# Side-chain recognition in a minibinder for an AsnC family transcriptional regulator

The target, an AsnC family transcriptional regulator from Palleronia (possibly a single domain of it): MQCVFVQIRCRPGTAYKVAEEIVLRELQSELYSTSGDFDLLLKLYIPKGQDVGKYINDHLLDIDGIERTLTTLTFRAF

The starting binder, 81 residues long: HNLTLEERYENLILAFLILAMENGAGEEFNLEGITDENGTVEEHLRAIIGDLEKLAERGNEEAERLKEEFEEFLEEVEAAS

Co-folded model of the target and the binder:
Amino acid sequence: MQCVFVQIRCRPGTAYKVAEEIVLRELQSELYSTSGDFDLLLKLYIPKGQDVGKYINDHLLDIDGIERTLTTLTFRAF
Amino acid sequence: HNLTLEERYENLILAFLILAMENGAGEEFNLEGITDENGTVEEHLRAIIGDLEKLAERGNEEAERLKEEFEEFLEEVEAAS
Repeated sequence: MQCVFVQIRCRPGTAYKVAEEIVLRELQSELYSTSGDFDLLLKLYIPKGQDVGKYINDHLLDIDGIERTLTTLTFRAF
Repeated sequence: HNLTLEERYENLILAFLILAMENGAGEEFNLEGITDENGTVEEHLRAIIGDLEKLAERGNEEAERLKEEFEEFLEEVEAAS
């Protein structure tokens, strides 16, 4: 499994709904409410060898309310 | 009781991202593409320390404290290699 962080910006007023859908899909290892330009920070584990961009597109980006995401990969050498 | 190096790394990255986002720098400090192929974990940790130094120079005390945690972790990684 590979650890990935996703910063999520939501339409005004939708952050709670987006967070609920993420939890219902059981995507998160951890999920945080944040301040600033982004509303949520998602920590998730993706199967090794999986295309991270495709995984996020397939499992996250169709949630209504998401305006933008930024993905941070972690170093897998540990 | 004790966290693995991987768990400590993940916790530090989480803290870094939260701090960056709170300071409006989440996109600026994006670490996309950090992999074994892009260099070493030590090089990437030093880059993060540099980002935290920028925030600390602007008076961010949390950034200064987090920078010190990354520096301590980098020392452990270097000693284990």

The site comprised a face of the target's β-strands, including F5, Y32, L41 and T72, and nearby loops, notably the C-terminal tail bearing F75 and F78. In the starting model, the binder's first helix lay across the strands, the following loop reached toward target R68, L70 and T72, and all three helices met the tail.

All structures and binding effects described here were predicted by computation, and none was measured. Each design was built on, and compared with, the best design up to that point, called the template.

1. V41→A — predicted call: no difference. Binder V41, in the second helix, had rested against target F75 and F78. Alanine kept only the F78 contact, and binder I34 also lost touch with F75. Valine's extra bulk thus appeared dispensable, but the starting binder remained the template.

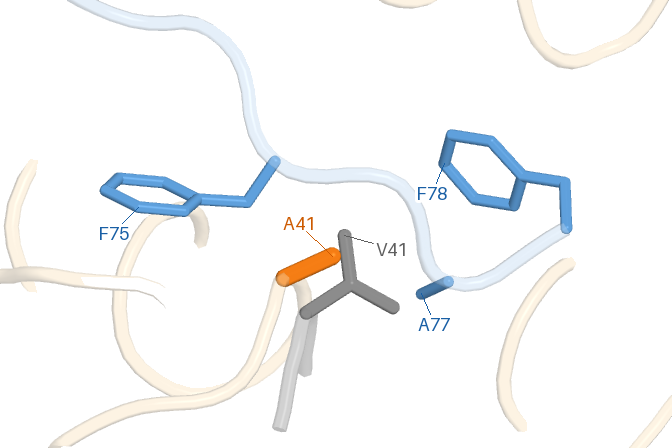
V41→A beside target F75, A77 and F78, with the old side chain gray, the new one orange and target residues blue. In every panel, a dashed line is a polar contact in that particular model; the text goes by what most predictions agree on, which may be fewer bonds.

2. Carrying L31→A + E32→N, the binder was expected to attach with about equal firmness. In its loop, L31 had lain against target T72 and E32 had grazed target T71. Neither replacement held a steady contact, and the first helix lost some packing on target L41 and F38. These contacts seemingly contributed little, and the template was unchanged.

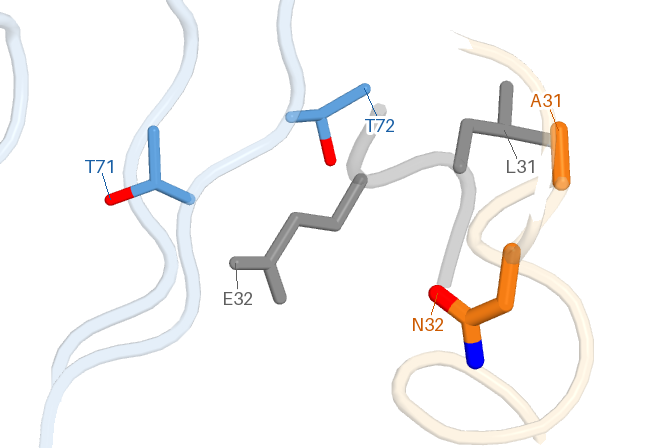
L31→A + E32→N with target T71 and T72.

3. The design with I18→V + I34→V roughly matched the template in predicted binding. Each substitution removed one carbon. In the first helix, V18 only brushed target L41, on which isoleucine had packed, while V34 in the loop still reached target F75. Smaller hydrophobic residues were evidently tolerated, but they were not adopted.

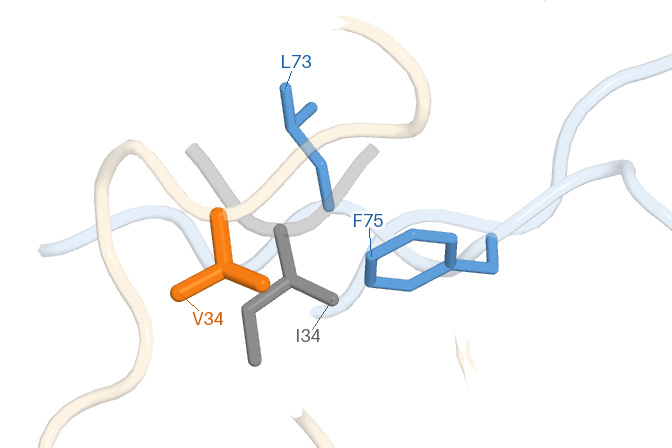
I34→V with target L73 and F75.

4. I13→R — predicted call: much worse. Binder I13, in the first helix, had packed on the ring of target F5, whereas the arginine design could not be placed reliably on the target. A long, charged side chain probably could not fit this nonpolar spot without burying its charge. Isoleucine stayed.

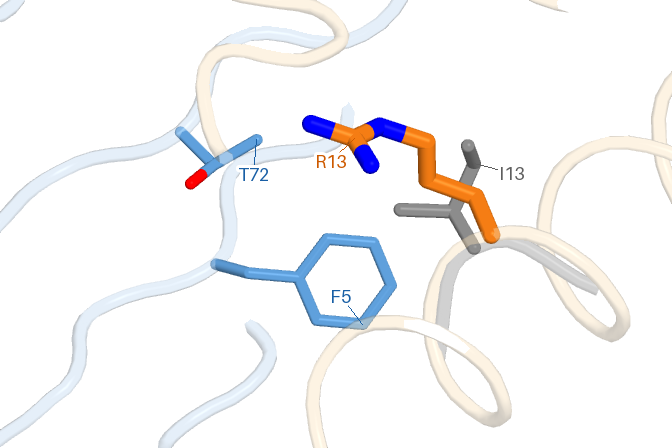
I13→R, overlaid on the template's pose, with target F5 and T72.

5. With E10→Q + L14→I in its first helix, the binder was predicted to hold about as firmly as before. E10 had packed on target C3 and Y45, hydrogen-bonded to Y45 and formed a salt bridge with target K43. Glutamine kept the C3 contact and hydrogen-bonded to both K43 and Y45, suggesting that the charge was not essential. Binder I14 retained leucine's contacts with target F5 and Y32 but not L41. The pair was set aside.

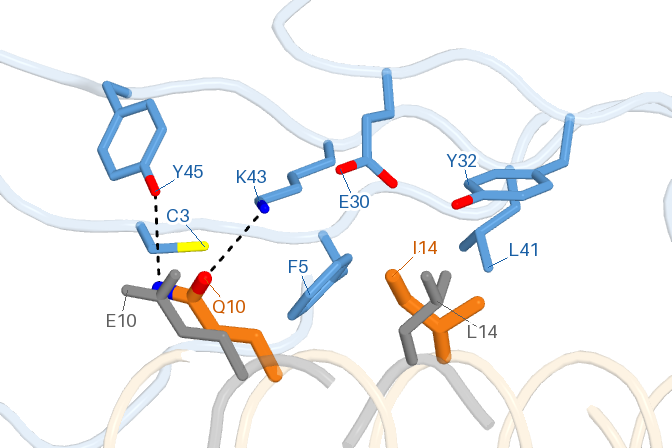
E10→Q + L14→I with target C3, F5, Y32, L41, K43 and Y45.

6. The design bearing E10→V + L17→I fell far short of the template in modelled binding and was dropped. No dependable binding arrangement emerged. Valine could not reproduce the polar bonds of binder E10, and isoleucine altered the shape of L17, which had covered target F5, L41 and T72. Both replacements are β-branched and less suited to a helix, so either could have been responsible.

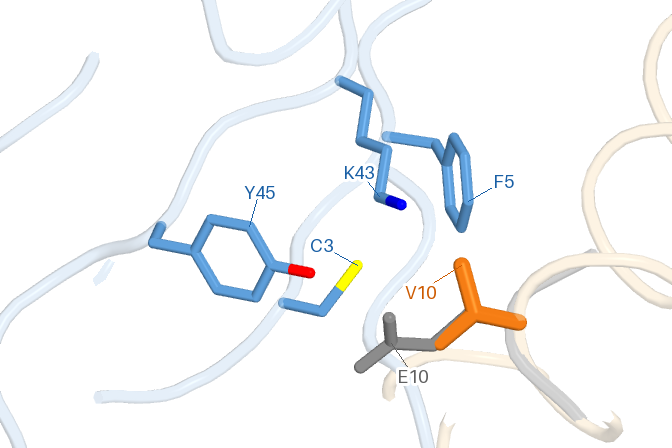
E10→V, superimposed on the template's pose, with target C3, F5, K43 and Y45.

7. E10→F + G39→N — predicted call: much worse. Again the binder's position was uncertain. Phenylalanine offered nothing to the polar groups of target K43 and Y45, while asparagine replaced a flexible loop glycine that had only skimmed target F75. The two effects could not be separated, and neither substitution was kept.

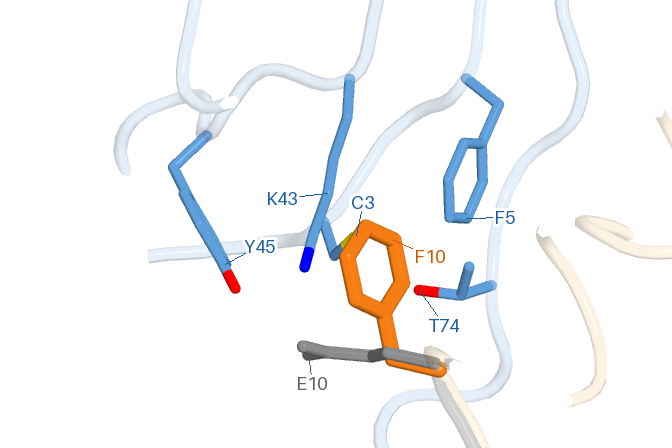
E10→F, laid over the template's pose, with target C3, F5, K43, Y45 and T74.

8. Carrying E10→W alone, the binder was expected to attach far less firmly, and no trustworthy complex was obtained. The large, rigid indole probably fitted poorly where glutamate had reached target K43 and Y45. Taken with the glutamine, valine and phenylalanine designs, this suggested that binder position 10 suited a flexible side chain with a polar tip. Glutamate was retained.

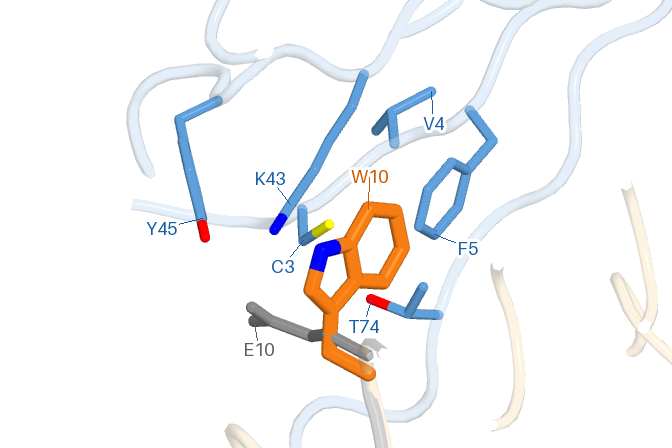
W10 from the E10→W design, placed in the template's pose, with target C3, F5, K43, Y45 and T74.

9. The design with V41→A + H44→Q outperformed the template in predicted binding. In the second helix, H44 had simply packed on target F75. Glutamine preserved that contact and added a hydrogen bond to the backbone of target L73. Binder A41 now met target A77 instead of F75 and F78, and a few packing contacts lapsed elsewhere. Since V41→A alone had been neutral, the gain probably came from glutamine, although the smaller neighbour may have helped. This design became the template.

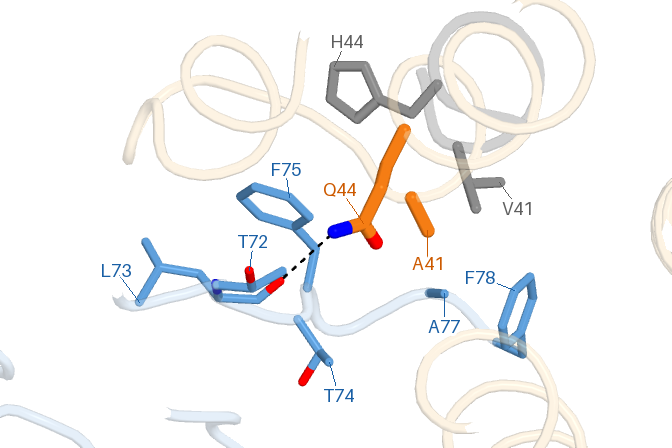
V41→A + H44→Q with target L73, F75, A77 and F78.

10. E6→Q — predicted call: better. In the template, E6 of the first helix had made only glancing contact with the target's tail. Glutamine packed on target F78 and hydrogen-bonded to the backbone of F75, A77 and F78. Unlike a carboxylate, an amide can donate hydrogen bonds as well as accept them, which plausibly suited the exposed main chain. Binder I13, I18 and N30 gained contacts, and the improvement came even though E10 lost its salt bridge to target K43. Q6 was carried forward.

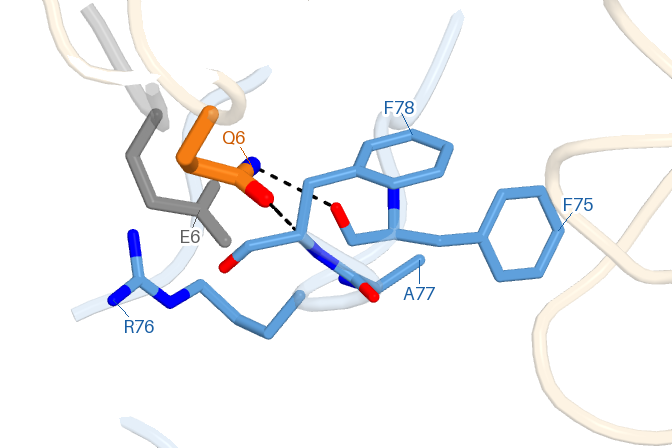
E6→Q with target F75, R76, A77 and F78.

11. With Y9→R + F73→Y, the binder was predicted to hold much more weakly and could not be positioned with confidence. Y9, in the first helix, had packed on target T74, F75 and F78 and hydrogen-bonded to the F75 backbone. Binder F73, in the third helix, had also met F78. Adding a charge and a hydroxyl may have disrupted this aromatic cluster, though neither change was tested alone. Both were discarded.

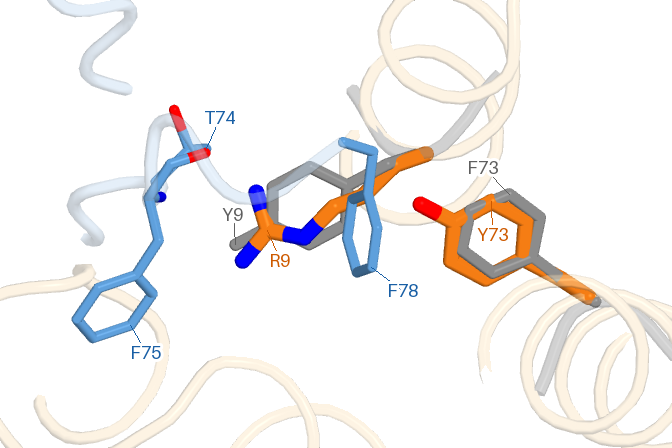
Y9→R + F73→Y, overlaid on the template's pose, with target T74, F75 and F78.

12. The design bearing D36→R underperformed the template in modelled binding. Binder D36, in the loop, had by now formed a hydrogen bond with target Q2. Arginine found no lasting partner, and binder M21, N30 and L31 lost packing on target F38, L70 and T72, respectively. Losing the acidic hydrogen-bond acceptor may have loosened the loop, so aspartate stayed.

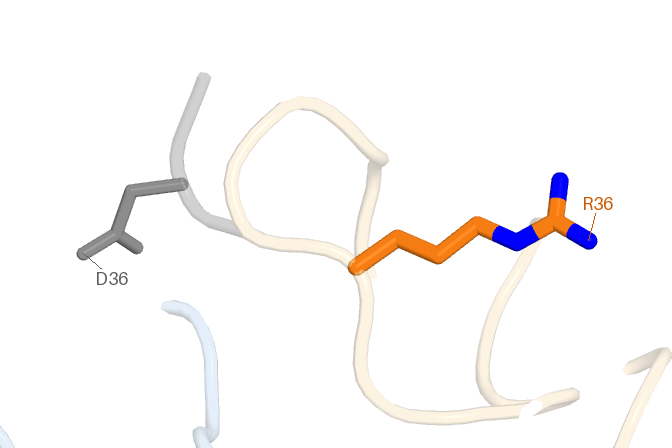
D36→R, with the template laid onto the new pose and no target residue near enough to be drawn.

13. A41→M — predicted call: much worse. In the current template, binder A41 lay against target F75 and F78. Methionine touched F75 and A77 instead, while binder Y9 lost target F78, I34 lost F75, and D36 lost its bond to target Q2. Valine and alanine had both been accommodated, so the longer side chain probably crowded the tail out of position. Alanine was kept.

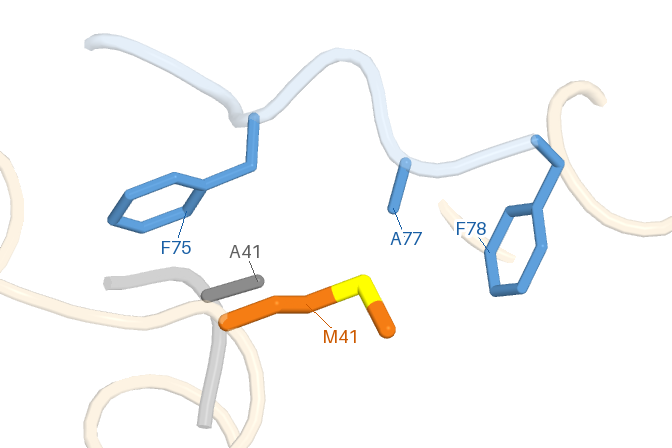
A41→M with target F75, A77 and F78.

14. Carrying Y9→L + A25→R, the binder was expected to attach far less firmly. Leucine still packed on target F75 and F78 but lacked tyrosine's T74 contact and its hydrogen bond to the F75 backbone. Binder Q6 also lost its bonds to target A77 and F78. In the loop, where A25 had had no steady contact, arginine formed a salt bridge with target D37. The weakened hold on the tail seemed the likelier cause, although the substitutions were not separated. The template stood.

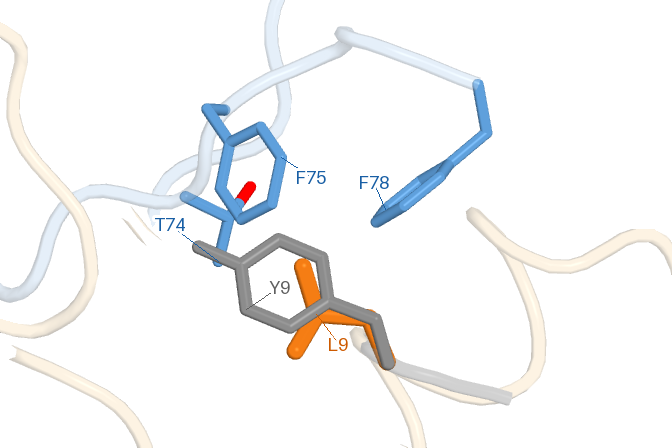
Y9→L with target T74, F75 and F78.

15. The design with L5→I + L14→A, both in the first helix, trailed the template in predicted binding and was not kept. Isoleucine met target F78 as leucine had, but binder A14 kept only target F5 and lost Y32. Binder E10 regained its salt bridge, whereas D36 lost its bond to target Q2. Since isoleucine at position 14 had been tolerated earlier, alanine may have been too small, but a cost from L5→I could not be excluded.

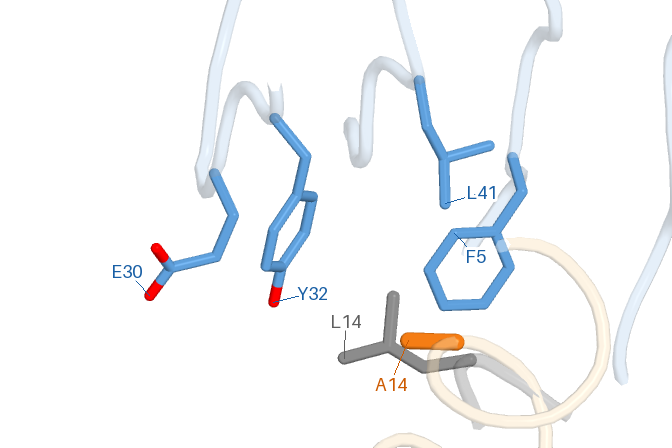
L14→A with target F5, E30, Y32 and L41.

16. D36→E + G50→S — predicted call: better. Binder E36 kept the hydrogen bond to target Q2 and, being one methylene longer, also packed on target L73 and F75. Binder E32 gained a contact with target T71. Position 50, in the second helix, made no steady target contact as either glycine or serine. The new contacts pointed to glutamate, though serine might have helped by steadying the helix. Both were adopted.

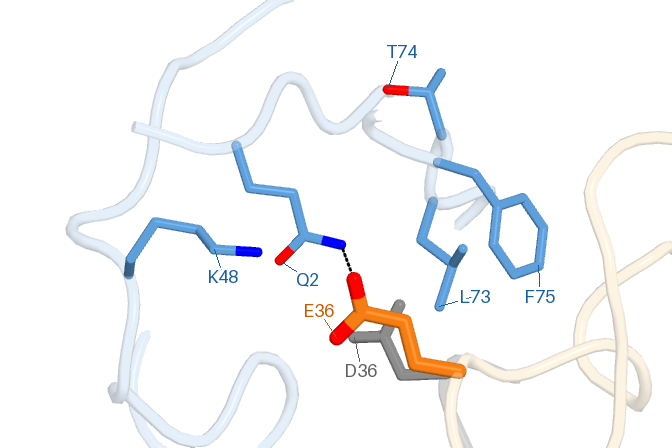
D36→E with target Q2, K48, L73, T74 and F75.

The best design overall carried E6→Q + D36→E + V41→A + H44→Q + G50→S. It had a confidently modelled interface and was predicted to bind far better than the starting binder.

Its sequence: HNLTLQERYENLILAFLILAMENGAGEEFNLEGITEENGTAEEQLRAIISDLEKLAERGNEEAERLKEEFEEFLEEVEAAS

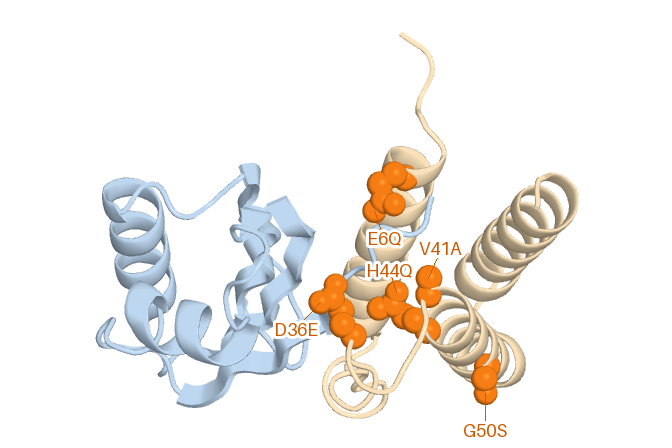
The final complex, with the target pale blue, the binder pale orange and the side chains that differ from the start as orange spheres.

The predictions favored a hydrophobic core supported by well-placed hydrogen bonds. On the strands, binder I13, L14, L17 and M21 covered the patch around target F5, Y32 and L41. Position 13 appeared to need a nonpolar side chain, position 14 probably a leucine-sized one, and position 10 glutamate or glutamine to reach target Y45. Binder positions 18, 31, 32 and 34 tolerated smaller residues.

At the tail, the models favored glutamines at binder positions 6 and 44 to engage the target's backbone, tyrosine at 9 to combine packing with hydrogen bonding, and a small residue at 41. An acidic residue at 36, glutamate in the best design, linked the loop to target Q2. The predictions argued against arginine at binder positions 13 and 36, hydrophobic residues at 10, a long side chain at 41 and, less certainly, any replacement of Y9.